# Nanobody edits against a bacterial MaoC dehydratase-like protein

The target is a bacterial MaoC dehydratase-like protein.

Target sequence: MSLVGATRDLALVVEADAASVAAFAASLDTPAGRVPTTYPIRWLTRPEIVAVVAELGADRPGALPVHELQTIEMTSPLPIGQPLDLKVSAARTDAIHVTVEAEIRDGGTLVGRMHAVLRLMP

Starting nanobody: DVQLVESGGGLVQAGGSLRLSCAASGFTFDYYLMYWGRQAPGKGREWVSGISSDDGSTAYASSVKGRFTISRDNAKNTLYLQMNNLKPEDTALYYCARLDFGPDGGVILPKEHWGQGTQVTVSS

Structure prediction before any mutation:
């Protein structure tokens, strides 16, 4: 049965802890004490999201989801050490693509948005 | 060089248990999301379970939820899969993998950083 048009929604609590940010910044040669603007993109690989993407590709056994495109738009600096809400909407948009949309919120205030397009590679 | 070496597979009767290990080297283990996949004979690869690098959050394929438990020991650079109440349909080559982050932080790709696998065979 085709899964084209199927959607999944989920909500997560995420946090940019100081040690994780420092390790990520070091891997990118980013100046100490700054949160790299791309740090939140890592949250699109959370196991809960990977599971949802796998479910949306289940009609194509053996196909591996591969990110083709990622975008991130931040409306304010990312808080460190503070629980944030990640509201995720995933969709199977055609025979070979899954999209993932995510909103990052602090208390209800939008902090940023992320978008990924994944291709189901045979 | 990235290396992932799985162990702990074997032959077990249905209802039994096994614990798989994945020894990692050649990278900063703490930084990466790790997961287990499996491939049954003549079938495609199936994602089984993953565990995050950030807060240890886990997720499972519906076929194994409640029976399998993923864990990691960052001090030992080791990923584990505790498999309980095994069924014949769990028979597969089990492999661990890391999910790569791009150097610019923007590209997240499934990578072929997979181990060679450890065979689990569940007899009825």
């Amino acid at each position: 049965m085709s899964l084209v048009g199927a959607t999944r929604d989920l909500a997560l609590v995420v946090e940019a802890d100081a040690a994780s940010v420092a390790a990520f910044a070091a891997s990118l040669d980013t100046p100490a004490g700054r949160v790299p603007t791309t740090y939140p993109i890592r949250w699109l690989t959370r196991p809960e999201i990977v599971a949802v993407v796998a479910e949306l590709g289940a009609d194509r056994p053996g196909a591996l989801p591969v990110h083709e495109l990622q975008t991130i738009e931040m409306t304010s600096p990312l808080p460190i050490g503070q629980p944030l809400d990640l509201k995720v909407s995933a969709a199977r948009t055609d025979a070979i693509h899954v999209t993932v949309e995510a909103e990052i919120r602090d208390g209800g205030t939008l902090v940023g948005r992320m978008h990924a397009v994944l291709r189901l590679m045979p | 060089d990235v290396q992932l070496v799985e162990s702990g597979g074997g032959l077990v009767q249905a209802g039994g248990s096994l614990r798989l290990s994945c020894a990692a080297s050649g990278f900063t283990f703490d930084y990466y999301l790790m997961y287990w996949g499996r491939q049954a004979p003549g079938k495609g690869r199936e994602w089984v379970s993953g565990i995050s690098s950030d807060d240890g959050s886990t997720a499972y394929a519906s076929s194994v939820k409640g029976r399998f438990t993923i864990s990691r020991d960052n001090a030992k650079n080791t990923l584990y899969l505790q498999m309980n109440n095994l069924k014949p349909e769990d028979t597969a080559l089990y492999y661990c993998a890391r999910l790569d982050f791009g150097p610019d932080g923007g590209v997240i790709l499934p990578k072929e950083h997979w181990g060679q696998g450890t065979q689990v065979t569940v007899s009825s």

All structures and effects on binding described here come from computation, and none is measured.

## The CDR1 and CDR2 loops

Trial 1, D55G/D104S in the binder's CDR2 and CDR3 (numbered sequentially along each chain), is predicted to impair binding. The edits remove two negative charges. Neither the variant nor its parent, the starting design, is placed reliably on the target, so contacts cannot explain the loss. The parent is replaced only when a variant ranks higher.

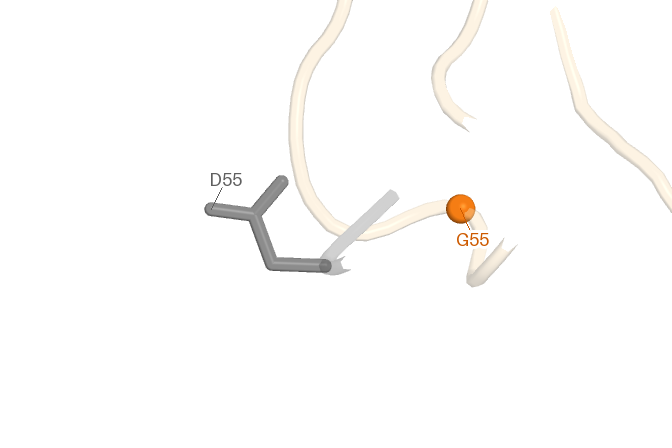
D55G is shown with the old binder laid onto the new pose, the old side chain gray and the new one orange; target residues are blue in close-ups, but none is near enough to draw here. Dashes in these pictures mark polar contacts in a single prediction; the discussion ignores those that don't recur across predictions.

Trial 2, Y31D/S52D, ranks lower than the parent. It puts carboxylates in place of an aromatic ring in CDR1 and a small hydroxyl side chain in CDR2. The binding mode remains uncertain, and the effects of the two edits cannot be separated.

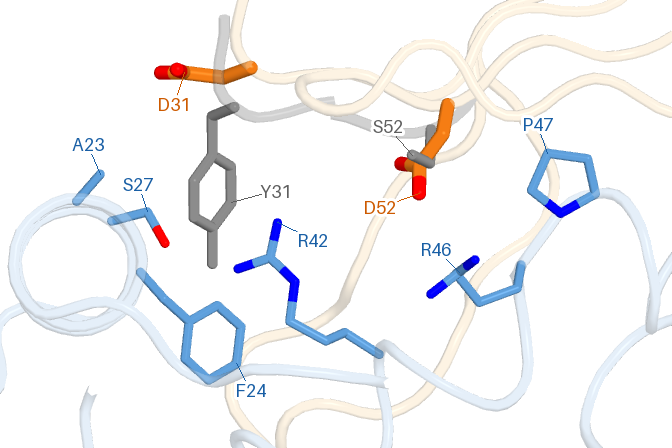
Y31D/S52D is shown with target A23, F24, S27, R42, R46 and P47.

With Y31E/A59S in trial 3, computed binding goes down. Binder position 31 again becomes acidic, while position 59 in CDR2 gains a hydroxyl. Loss of the tyrosine may be a cost shared with trial 2, but neither trial isolates it or yields dependable contacts.

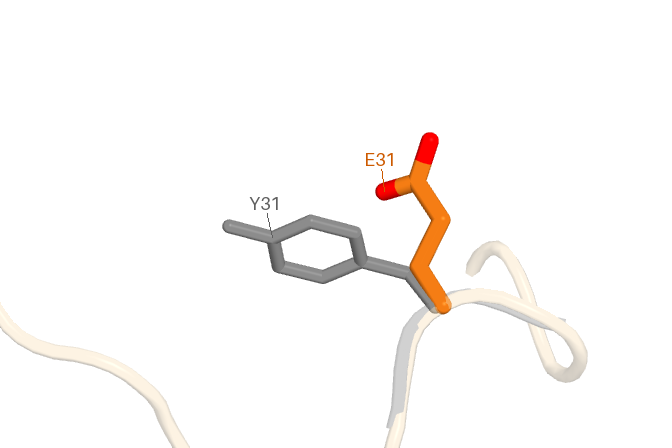
Y31E is shown with the old binder laid onto the new pose and no target residue close enough to draw.

Trial 4, D54E, leaves predicted binding about the same. This CDR2 edit keeps the negative charge and lengthens the side chain by one methylene group. The extra reach does not settle the binder into a defined position, and the edit is not retained.

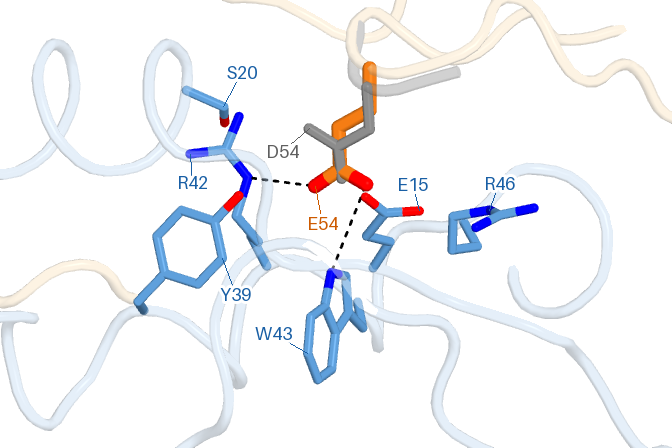
D54E is shown with target E15, S20, Y39, R42, W43 and R46.

Y31L/G50F, in trial 5, gives a predicted loss. A branched aliphatic side chain replaces the CDR1 tyrosine, and a phenyl ring appears where CDR2 had no side chain. Both new residues are hydrophobic, but the modelled complex is too uncertain to show what either meets.

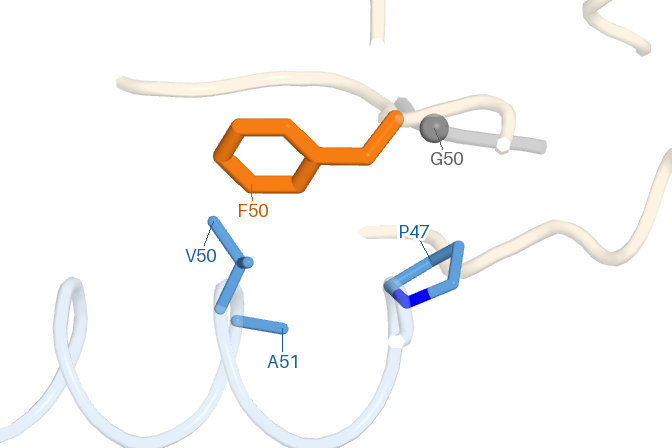
G50F is shown with target P47, V50 and A51.

In trial 6, D54Y, predicted binding is weaker. Since glutamate is tolerated at this binder position and tyrosine is not, the site may prefer a negative charge or have little room for a ring. No trustworthy pose is available to decide between these readings. The starting design remains the parent.

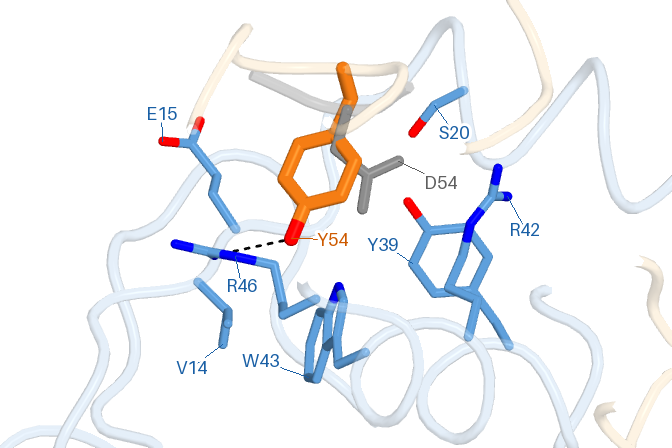
D54Y is shown with target V14, E15, S20, Y39, R42, W43 and R46.

## The CDR3 loop

Trial 7, D100G/P103L, produces a large predicted gain and becomes the parent. The binder now takes up a defined position on the target, yet neither G100 nor L103 makes a consistent contact with it.

The benefit is therefore probably indirect. Glycine removes a charge and permits backbone angles that other residues disfavor, while replacing proline releases a backbone constraint. These changes may let CDR3 present neighboring side chains, such as binder F101, which in the new parent lies against target F24, R42 and T45. Neither edit is tested alone, so the credit belongs to the pair.

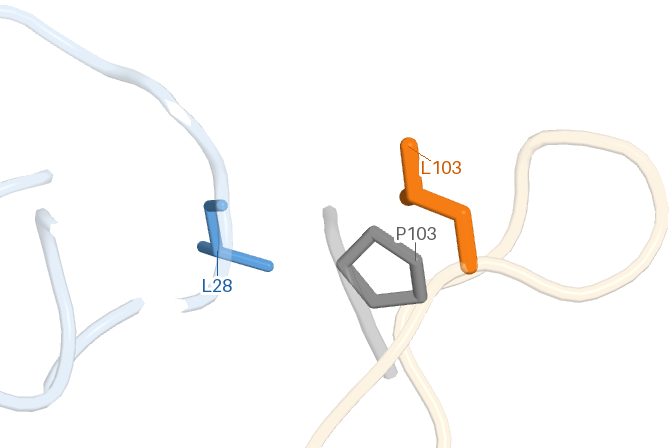
P103L is shown with target L28.

Trial 8, L109K, ranks about level with the parent and is not carried forward. Binder L109 rests against target strand residues H67 and Q70, whereas the lysine only grazes Q70. Elsewhere, binder W114 gains a contact with target L64. That contact may offset the lost packing, or the leucine may contribute little to begin with.

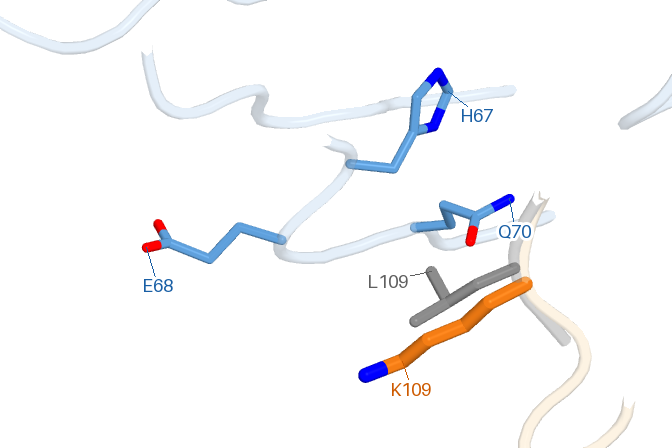
L109K is shown with target H67, E68 and Q70.

L99I/F101Y, in trial 9, is predicted to improve binding, and both edits pass into the parent. Binder Y101 keeps the packing that phenylalanine makes with target F24, R42 and T45, and also reaches S27. It adds hydrogen bonds to target T45 and the backbone of R42. At binder position 99, leucine packs against target T45, while isoleucine makes only marginal contact. Binder L33 also trades a contact with target R46 for one with T45, and binder I108 meets target F24.

The tyrosine hydroxyl is a plausible source of the gain, because it supplies polar partners while the ring stays packed. The trial does not, however, separate it from L99I.

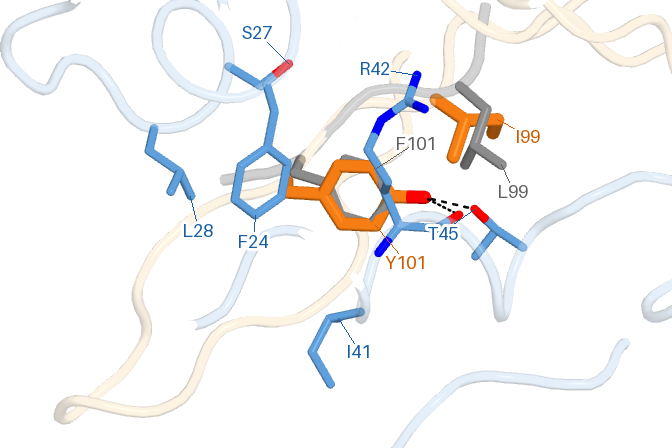
L99I/F101Y is shown with target F24, S27, L28, I41, R42 and T45.

## The target surface around R42, T45 and R46

With L33Q in trial 10, computed binding goes up, and the variant becomes the parent. The CDR1 leucine makes nonpolar contact with target T45 and P47. Glutamine instead forms hydrogen bonds with T45 and with the backbone of target R42 and R46. Its amide can both donate and accept, which probably suits the polar groups in this stretch better than a hydrocarbon side chain does.

The surrounding interface also adjusts. Binder Y31 gains packing against target A19 and a hydrogen bond from its own backbone to target R42, and binder S52 comes against target R46. Binder S57 loses its hydrogen bond to R46, while binder I108 loses its contact with target F24 and its backbone hydrogen bond to target Q70. The predicted gain is the net result of these exchanges.

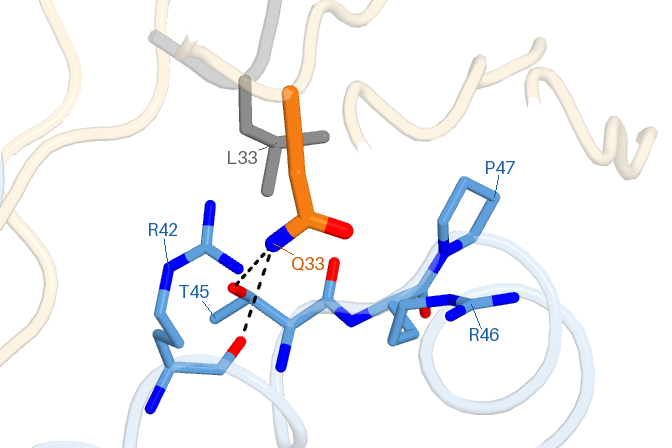
L33Q is shown with target R42, T45, R46 and P47.

Trial 11 applies D54E to this parent, with no appreciable change in predicted binding. Binder D54 forms salt bridges with target R42 and R46, and glutamate keeps only the one with R42. The contact between binder Y31 and target A19 also disappears. The position appears to tolerate either acid, perhaps because binder D55 also pairs with R46 in the parent. Aspartate is kept.

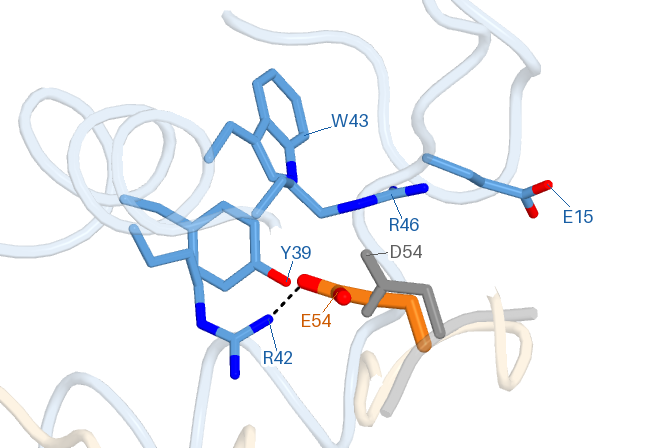
D54E is shown with target E15, Y39, R42, W43 and R46.

Trial 12, Y101N, ranks lower and is discarded. In the parent, binder Y101 lies against target F24, I41, R42 and T45 and hydrogen-bonds to T45 and the R42 backbone. Asparagine only brushes R42, and the binder shifts on the target. Binder Y31 loses target A19 and binder I108 loses target L28 and T38, although binder S57 regains its hydrogen bond to target R46.

Asparagine can form hydrogen bonds, but it is probably too short to reach the tyrosine's partners or to fill the space between the helical segments. Polarity alone does not seem sufficient here.

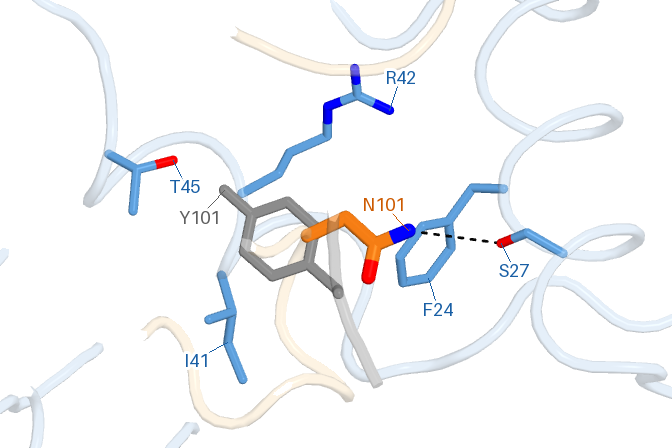
Y101N is shown with target F24, S27, I41, R42 and T45.

Q33N/I99L, in trial 13, is predicted to impair binding, so the parent stands. Binder N33 hydrogen-bonds to target T45 and its backbone, but lacks the bonds that glutamine makes to the backbone of target R42 and R46. Binder position 99 packs against T45 with either side chain. Further along CDR3, L109 loses its contact with target Q70, and P110 loses its contact with target T45.

A likely explanation is that the amide, held one methylene closer to the binder backbone, no longer spans the same partners. The return to leucine may also contribute by altering CDR3 packing.

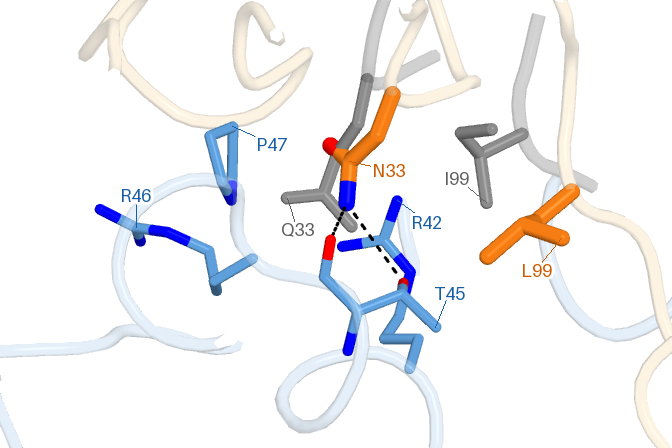
Q33N/I99L is shown with target R42, T45, R46 and P47.

## The binder face opposite target P47

Trial 14, Y31W/S52R, gives a large predicted loss. In the parent, binder Y31 lies against target A19 and A23, with its backbone hydrogen-bonded to target R42, and the small binder S52 sits against target R46 and P47. The variant has no reliable placement, so its contacts are unknown. Arginine would bring bulk and positive charge next to R46, and tryptophan might fit the two alanines poorly. Either could account for the result, and neither edit is kept.

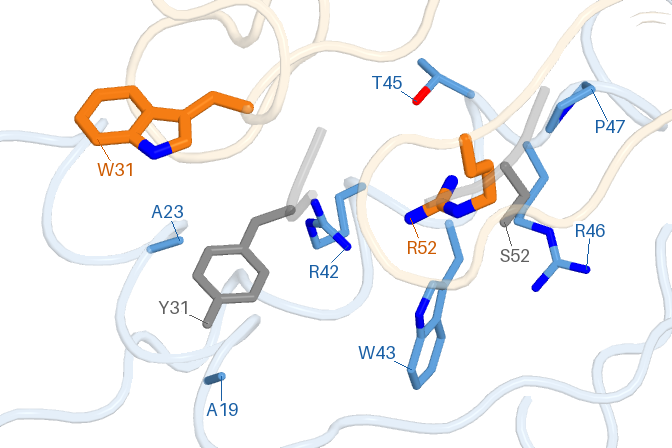
Y31W/S52R is shown with target A19, A23, R42, W43, T45, R46 and P47.

With G50Y/S52Y in trial 15, predicted binding is far weaker than for the parent. Binder G50 makes only glancing contact with target P47, beside the spot where binder S52 meets R46 and P47. With tyrosine at both positions, the model no longer gives a well-defined complex. The small residues probably allow a close approach that two rings obstruct, so sparse contact at a glycine need not mean there is room to fill.

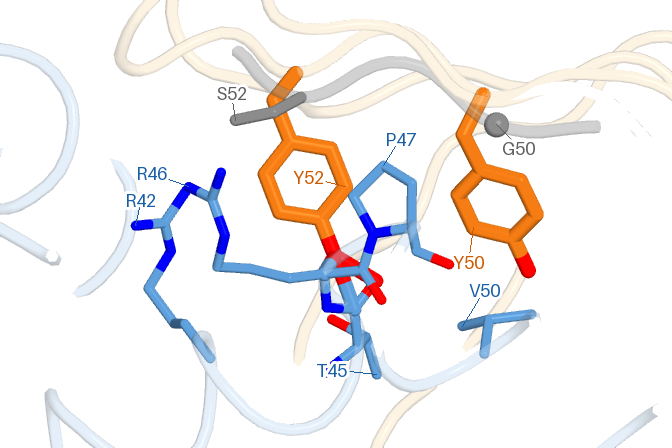
G50Y/S52Y is shown with target R42, T45, R46, P47 and V50.

Trial 16, Y35L/S52P, ranks far lower, and the parent is retained. Binder Y35 in CDR1 hydrogen-bonds to the backbone of target T45, which a leucine side chain cannot do. Proline at binder position 52 removes a hydroxyl and a backbone NH and may distort CDR2 where it meets target R46 and P47. The variant's binding mode is unresolved, so both explanations remain inferences.

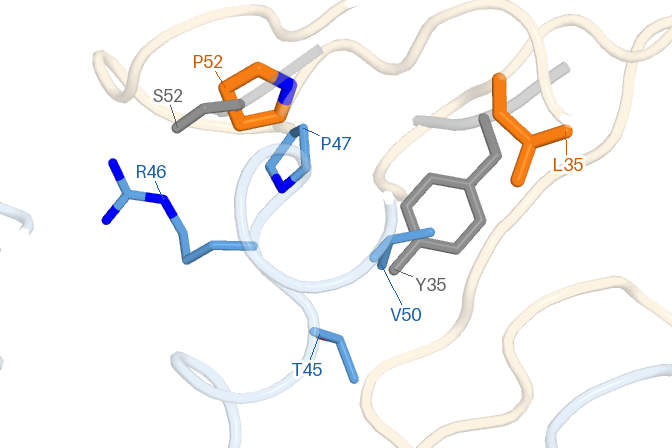
Y35L/S52P is shown with target T45, R46, P47 and V50.

## The interface as a whole

The best design is the variant from trial 10. It carries L33Q/L99I/D100G/F101Y/P103L, ranks far higher than the starting nanobody and has a confidently predicted interface.

Final sequence: DVQLVESGGGLVQAGGSLRLSCAASGFTFDYYQMYWGRQAPGKGREWVSGISSDDGSTAYASSVKGRFTISRDNAKNTLYLQMNNLKPEDTALYYCARIGYGLDGGVILPKEHWGQGTQVTVSS

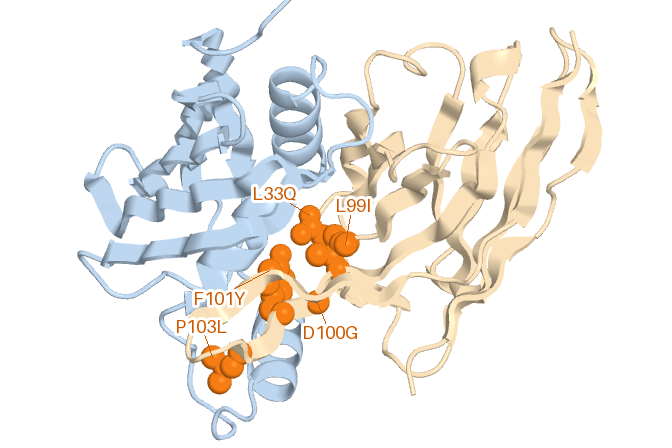
The whole final complex is shown with the target pale blue, the binder pale orange and the side chains that differ from the start as orange spheres.

The predictions favor a binder that supplies hydrogen bonds to target T45 and the backbone of R42, T45 and R46. Binder Q33, Y35 and Y101 do this. Single edits support glutamine over leucine at position 33 and tyrosine over asparagine at position 101, where the ring also packs against target F24 and I41. Both sites appear to need a polar group with enough reach. In CDR2, D54 pairs with target R42 and R46, D55 pairs with R46, and S53 hydrogen-bonds to R42. Either acid serves at position 54.

Nonpolar contacts surround this center. Binder Y31 covers target A19 and A23, framework W47 meets target V50 and A51, and binder A59 meets target P47. In CDR3, I99 and P110 lie against target T45, I108 against target L28 and T38, and L109 against target H67 and Q70, although lysine is tolerated at 109. The predictions also favor binder G100 and L103 together, probably for the loop shape they allow.

The changes to avoid, according to the predictions, are shortening the polar side chains at binder positions 33 and 101, replacing Y31 or Y35, and putting bulk, charge or proline where G50 and S52 face target P47. Except at position 101, these cautions rest on paired edits. Every variant that alters S52 nevertheless ranks lower, so a small, neutral residue is the best-supported choice there.